The target was a bacterial FAS1 domain-containing protein.

Target sequence: MKAGKFNTLVAALKATGLDTVLAGKGPFTVFAPTDEAFAKIQKDVDALMKDPKKLAEVLKYHVVPAQAMAADVAKMPKAKTVEGKDITLVAKDGKVMVNSANVVMADVACTNGVIHAIDAVLMPGKK

Starting binder sequence: SEEELEGYSRRELKILLMRLVMFYFALEEMYKRARRSDPFLARILMRQMRRVERNIRAVKRRLAQ

Computed backbone of the complex, before any changes:
Amino acid sequence: MKAGKFNTLVAALKATGLDTVLAGKGPFTVFAPTDEAFAKIQKDVDALMKDPKKLAEVLKYHVVPAQAMAADVAKMPKAKTVEGKDITLVAKDGKVMVNSANVVMADVACTNGVIHAIDAVLMPGKK
Amino acid sequence: SEEELEGYSRRELKILLMRLVMFYFALEEMYKRARRSDPFLARILMRQMRRVERNIRAVKRRLAQ
Repeated sequence: MKAGKFNTLVAALKATGLDTVLAGKGPFTVFAPTDEAFAKIQKDVDALMKDPKKLAEVLKYHVVPAQAMAADVAKMPKAKTVEGKDITLVAKDGKVMVNSANVVMADVACTNGVIHAIDAVLMPGKK
Repeated sequence: SEEELEGYSRRELKILLMRLVMFYFALEEMYKRARRSDPFLARILMRQMRRVERNIRAVKRRLAQ
């Protein structure tokens, strides 16, 4: 029971096969909100679950079709998301921000992409 | 599998669903880029996308209970 419960991020990595092998190319970066970040907007989460088109837009806004390691952020002040709109990337004083969200765990490696844990959910068209 | 989902609360299942869908979109974008130029990678990505779709359906079934 206690030992069988896993972090949802690890479960998602295993379920997608991202923790194993993708042979080759086509890098991506996912800005993955923490469980706490989702909890902060539970009413919005519930509303999005009822609106599949808007949910897809929000989730696509967390995906960038390029490898953006924390070290790359200084050279990349904006990145275009799969949703189509840009996110703003800032690296200052050893910290990385995405729009107004803080990266709380950077460069979570996988074979063909990068995952960054962020402390807030990104919303297209909001600051 | 659905057995692995038994320990998750409804809140955790919703978060897992959103994470699976995010990763699906990452795989889908990689697939779109690979399908013309790298058919071997495209096949791998399609297989992974189908795997993720199955997991998404399993989570949705659990949430409907």

Every structure and every effect described here was computed, not measured.

The first candidate carried K14→H and L41→V. The binder's K14, on helix 2, had formed a salt bridge with the target's D46, while L41, on helix 3, had no lasting contact. Predicted binding after these mutations was much weaker, and the model could not place the binder reliably. Histidine is shorter than lysine and mostly uncharged, so losing the salt bridge was a plausible cause, though the two changes were not separated.

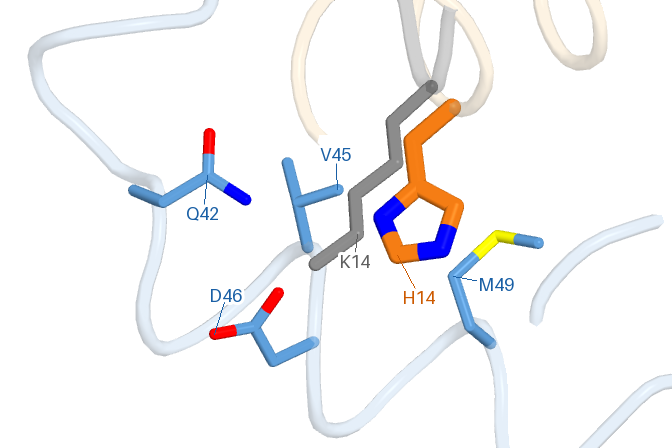
K14→H near target D46 and M49, with the old side chain gray, the new one orange and target residues blue. Throughout, dashed lines are the polar contacts of just the one model drawn; a bond that most other predictions lack is treated as absent in the text.

The starting sequence remained the working design, and next came A26→I, at a helix 2 alanine that lay against the target's F28. When isoleucine was introduced, the modelled complex was far weaker, with no dependable binding geometry. A branched side chain probably needed more room than this spot offered.

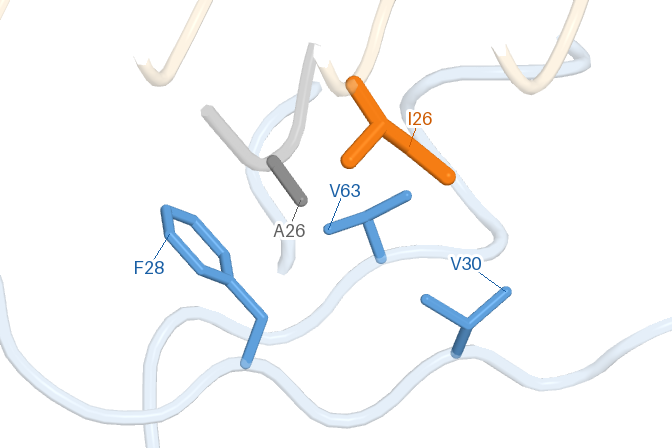
A26→I with target F28, V30 and V63.

L16→T, L20→Y and E29→L then changed helix 2 together. L16 had rested on the target's A12, L20 had grazed A12, A15 and T16, and E29 had lain against P65 and V82. Relative to the working design, the set was predicted to strongly disfavor complex formation. No credible pose emerged, so the contacts could not say which mutation mattered.

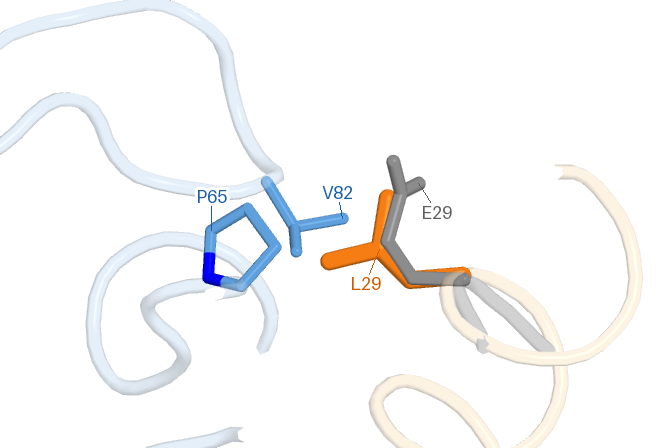
E29→L, superimposed on the earlier design's pose, with target P65 and V82.

M22→T replaced a methionine in the middle of helix 2 that reached the target's P33, F38, L59 and H62. Predicted binding deteriorated sharply, and the binder's position became uncertain. Threonine, short and polar, presumably could not fill a largely hydrophobic hollow that had suited the long, flexible methionine.

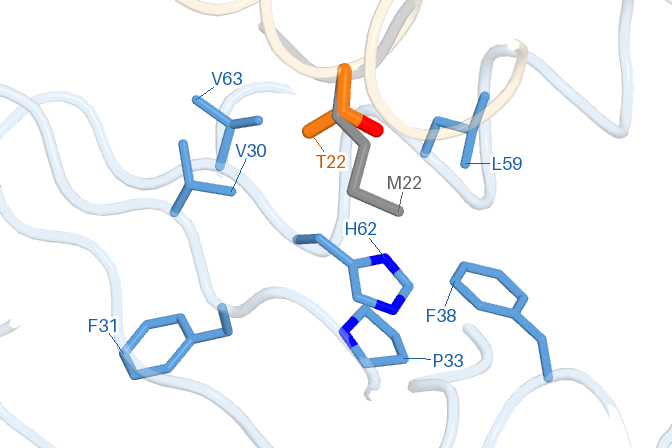
M22→T, superimposed on the earlier design's pose, with target P33, F38, L59 and H62.

The next candidate combined G7→E, R11→T and R51→D. G7 sat in a loop with no steady contact, R11 on helix 2 brushed the target's D35, A39 and Q42, and R51 on helix 3 hydrogen-bonded to the backbone of target K14 and A15. Computed binding afterward was about the same, and the mutations were not kept. The new E7 and D51 made no lasting contact, and T11 only skimmed Q42. The R51 hydrogen bonds seemed dispensable, unless another change had offset their loss.

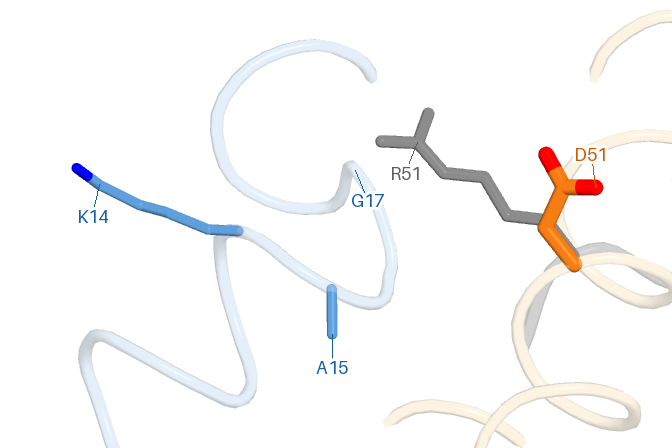
R51→D with target K14, A15 and G17.

R19→K altered a helix 2 arginine that formed a salt bridge with the target's D35, hydrogen-bonded to T8 and the P33 backbone, and touched A12. With lysine introduced, the predicted complex was tighter, and this became the working design. K19 kept all those polar interactions and leaned on T8 and F38 in place of A12, while the binder's I15 and L16 also settled against T8. The slimmer amine probably met the same partners while letting the helix sit closer.

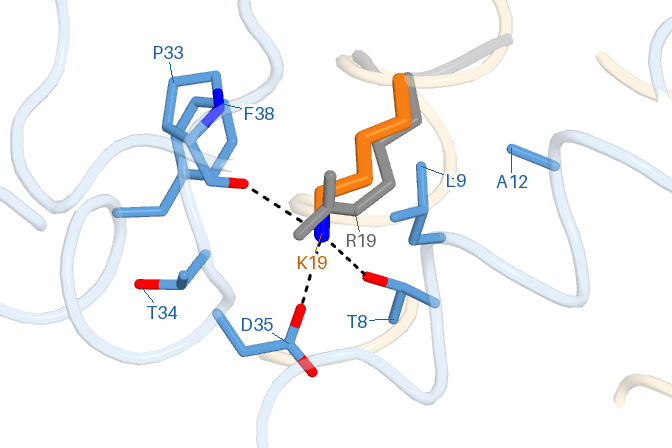
R19→K with target T8, P33, D35 and F38.

I15→L was tried a turn away, where the isoleucine contacted the target's T8, D35 and F38. Against the working design, leucine appeared in the model to disfavor complex formation. It still met D35 and F38 but lost T8, suggesting that isoleucine's branch near the backbone fitted this surface better.

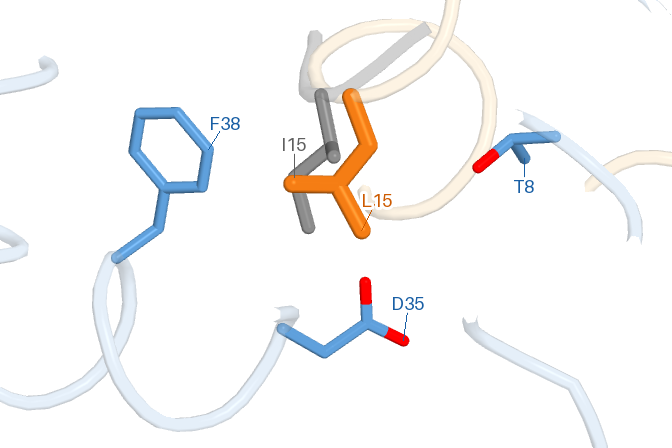
I15→L with target T8, D35 and F38.

L16→T was then made alone, at a leucine that now covered the target's T8, A11 and A12. Predicted binding of the target deteriorated. Threonine only grazed T8, and farther off the binder's M30 and L45 lost contact with target K25 and L22. These small target residues likely needed a longer, nonpolar side chain to cover them.

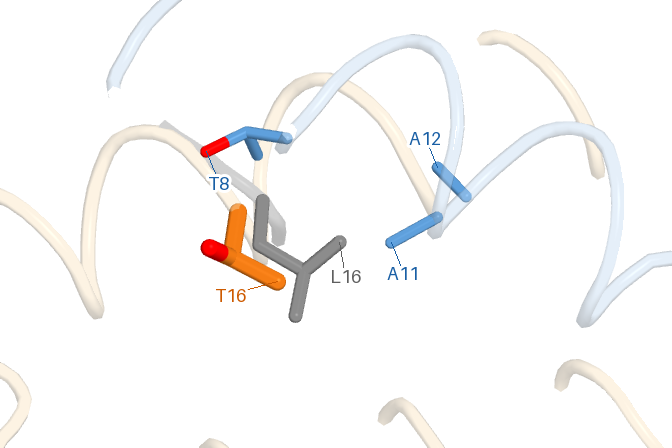
L16→T with target T8, A11 and A12.

F23→Y and R33→K came together on helix 2. F23 was buried among the target's L9, A12, L13, T16, L18, V30 and I115, and R33 touched P27. Modelled binding after the pair was much weaker. The binder shifted, leaving Y23 against L13, L18 and F28 and K33 hydrogen-bonded to the P65 backbone. New salt bridges from binder E12 and D38 to target K5 and K25 did not compensate for the move, which also loosened I15 and L16. A hydroxyl in a greasy pocket may have forced the shift, though R33→K could have contributed.

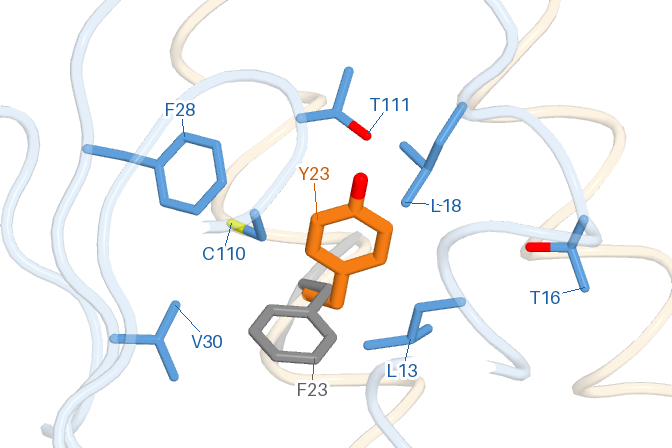
F23→Y with target L13, L18, F28 and V30.

Another helix 2 pair was M18→F and L20→M. M18 had nestled among the target's F38, M49, L55 and L59, and L20 touched A12. When both were introduced, the predicted complex was far weaker and had no trustworthy arrangement. A rigid ring might have been too bulky for the space methionine occupied, but neither mutation was tested alone.

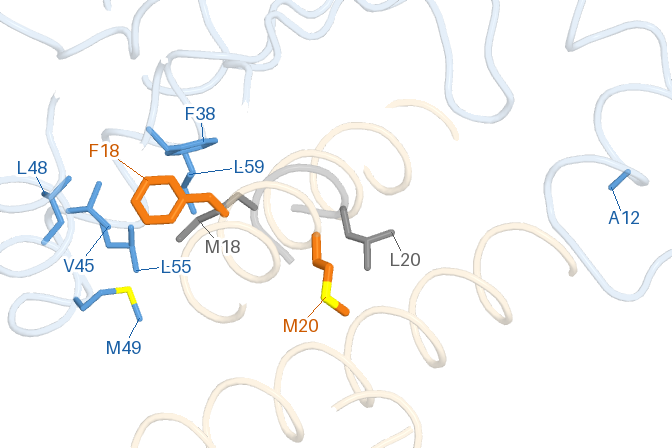
M18→F and L20→M with target A12, F38, M49, L55 and L59.

On helix 3, L41→R, Q48→H and V52→A were made at once. L41 had touched the target's K25, Q48 had skimmed T16, V21 and L22, and V52 had rested on T16. Relative to the working design, the trio was computed to favor complex formation, and all three were carried forward. R41 hydrogen-bonded to the backbone of V21 and K25, H48 did so to the T16 backbone while lying against G17 and V21, and A52 kept the T16 contact. Hydrogen-bond donors reaching exposed backbone offered a likely explanation, although no single mutation could be credited.

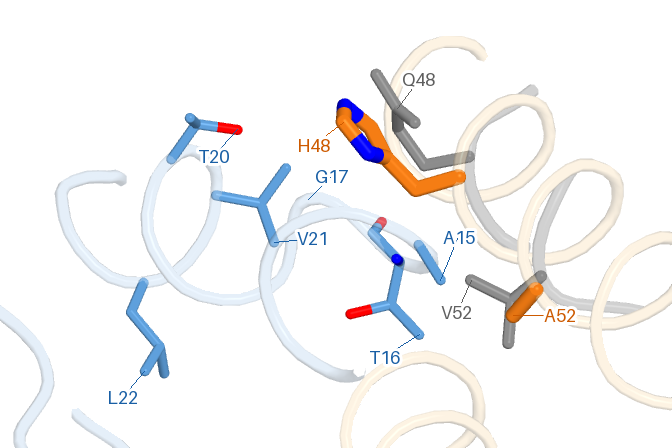
Q48→H and V52→A with target T16, G17 and V21.

R11→M was next paired with F23→Y. R11 lay only lightly on the target's A39 and Q42, while F23 filled its pocket, which now included A32. Predicted binding deteriorated. M11 made firmer contact with A39 and Q42, but Y23 lost L9 and A32. Both tyrosine candidates had now given up L9, which suggested, without isolating it, that the pocket accommodated a hydroxyl poorly.

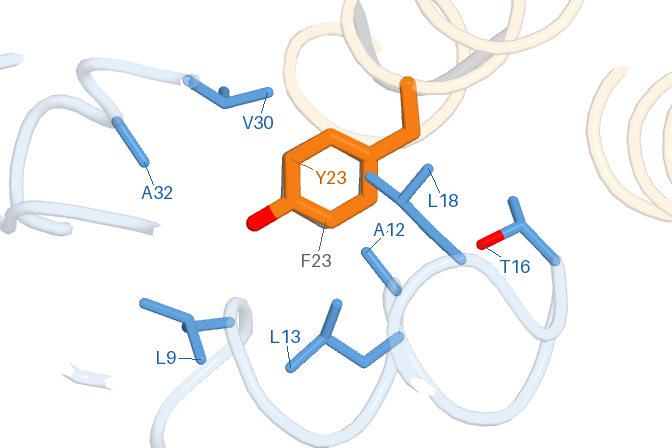
F23→Y with target L9, A12, L13, V30 and A32.

The following candidate carried F23→T, H48→Y and R51→Q. Beforehand, F23 had occupied that same pocket, H48 had hydrogen-bonded to the backbone of target T16, and R51 to that of K14 and A15. Binding after these changes was predicted to be much weaker. T23 reached only T16 and L18, Y48 touched G17, T20 and V21 without the hydrogen bond, and Q51 kept its bond only to A15. Since R51 had been replaced before at little apparent cost, the vacated pocket and the lost H48 bond were the likelier causes.

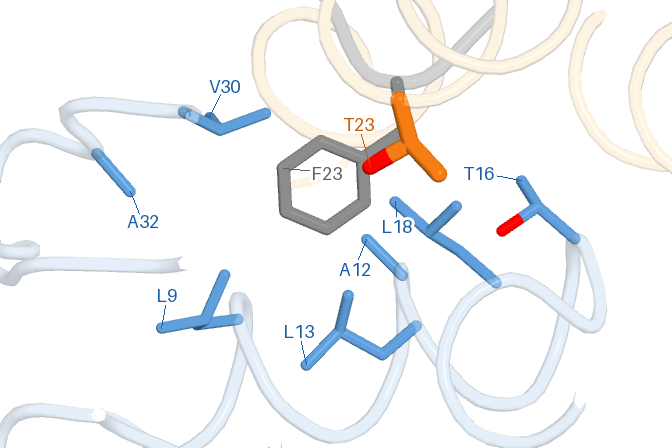
F23→T with target L9, L13, T16, L18 and V30.

E3→S and V21→L followed. E3, on helix 1, had no regular contact with the target, and V21, on helix 2, touched its L59. With these in place the modelled complex was tighter, and the candidate became the working design. S3 made no steady contact either, and L21 still met L59, so the contacts did not explain the gain. Leucine's longer reach or greater helix propensity might have helped, but so might the change at position 3.

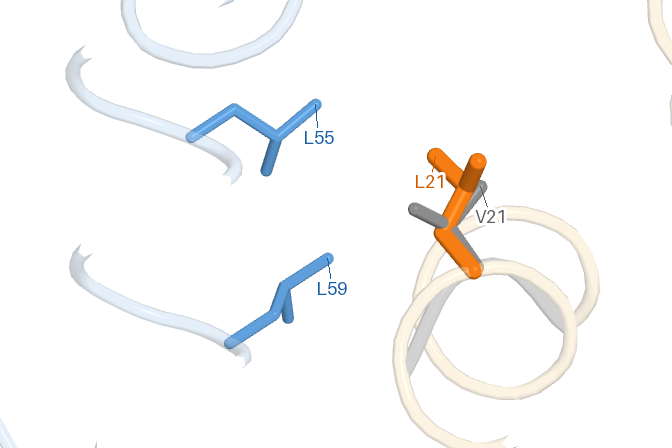
V21→L with target L55 and L59.

F23→L, L27→F and N55→Q were then combined. F23 sat in its pocket, L27 on helix 2 lay against the target's L18, and N55 on helix 3 hydrogen-bonded to the A15 backbone. Compared with the working design, the combination was predicted to strongly disfavor complex formation. L23 retained only A12, L13 and T16, F27 spread over T16 and L18, and Q55 touched A15 without the hydrogen bond. Being hydrophobic was probably not enough at position 23, where the ring had reached deeper, though the other mutations may have shared the cost.

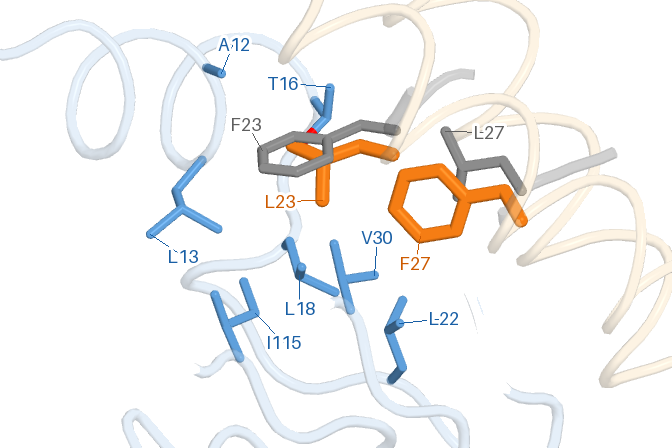
F23→L and L27→F with target A12, L13, T16 and L18.

Another helix 2 candidate had L20→F, F25→A and R33→V. L20 had touched the target's A12, F25 had covered A56, L59 and K60, and R33 had lain along F28 and P65. Computed binding deteriorated steeply. F20 added contacts with A15 and T16, but A25 and V33 merely brushed K60 and F28, and the binder's I15 and L16 lost some of their hold. Shortening two large side chains probably uncovered more surface than the new ring buried, and that ring might itself have displaced its neighbors.

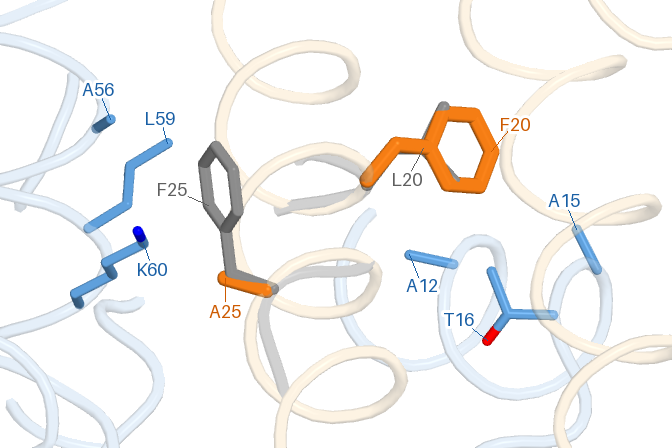
L20→F and F25→A with target A12, A15, T16, A56, L59 and K60.

E29→V changed a helix 2 glutamate that rested against the target's F28 and V82. Predicted binding after this mutation was much weaker. Valine touched the same residues, so the contacts left the loss unexplained. With leucine here also part of a poorly ranked candidate, the position may have needed glutamate's charge or length.

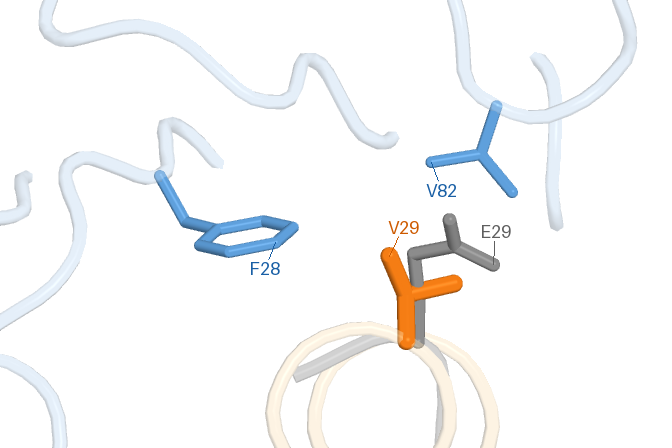
E29→V with target F28 and V82.

F40→I replaced a helix 3 phenylalanine that had no persistent contact with the target. When it was introduced, the predicted complex was essentially no different, and it was not kept. Isoleucine made no steady contact either, as expected for a position outside the interface.

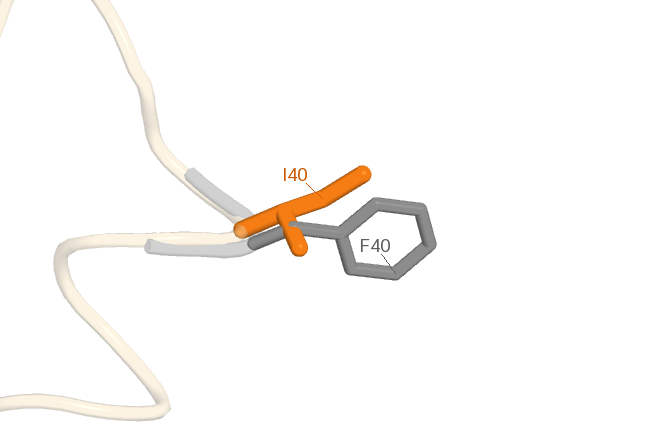
F40→I, with no target residue close enough to be drawn.

The best design overall therefore carried E3→S, R19→K, V21→L, L41→R, Q48→H and V52→A. It was predicted to bind far better than the start, with a confidently modelled interface.

Final binder sequence: SESELEGYSRRELKILLMKLLMFYFALEEMYKRARRSDPFRARILMRHMRRAERNIRAVKRRLAQ

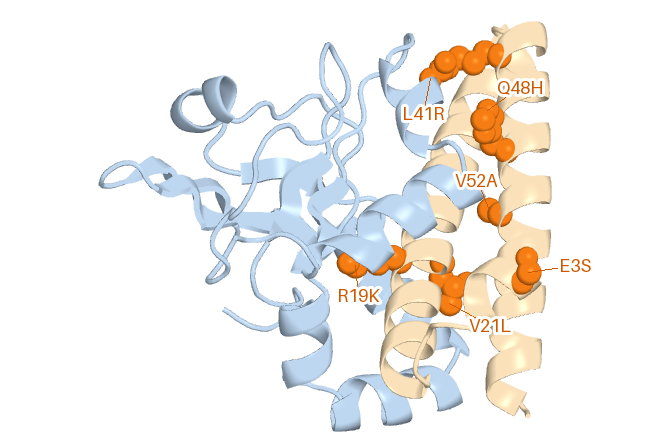
The final complex, with the target pale blue, the binder pale orange and side chains that differ from the start as orange spheres.

For this target, the predictions favored a closely fitted hydrophobic face on the binder's helix 2. Single mutations supported isoleucine at 15 and leucine at 16 against the target's T8, a long nonpolar methionine at 22, and a small residue at 26. Combined mutations pointed, less directly, to phenylalanine at 23 in the pocket around target L9, L13 and V30, flexible methionine at 18, and an aromatic ring at 25 over target L59, with leucine at 21 beside it.

Around that core, the predictions preferred lysine to arginine at 19, facing the target's D35, and favored keeping glutamate at 29 and probably lysine at 14 for target D46. On helix 3 they favored R41 and H48, which bonded to the target's backbone, together with A52, while positions 40 and 51 appeared more forgiving. The changes to avoid were short polar side chains in the hydrophobic face, added bulk at 26, aliphatic residues at 29, and any of the tested replacements for F23.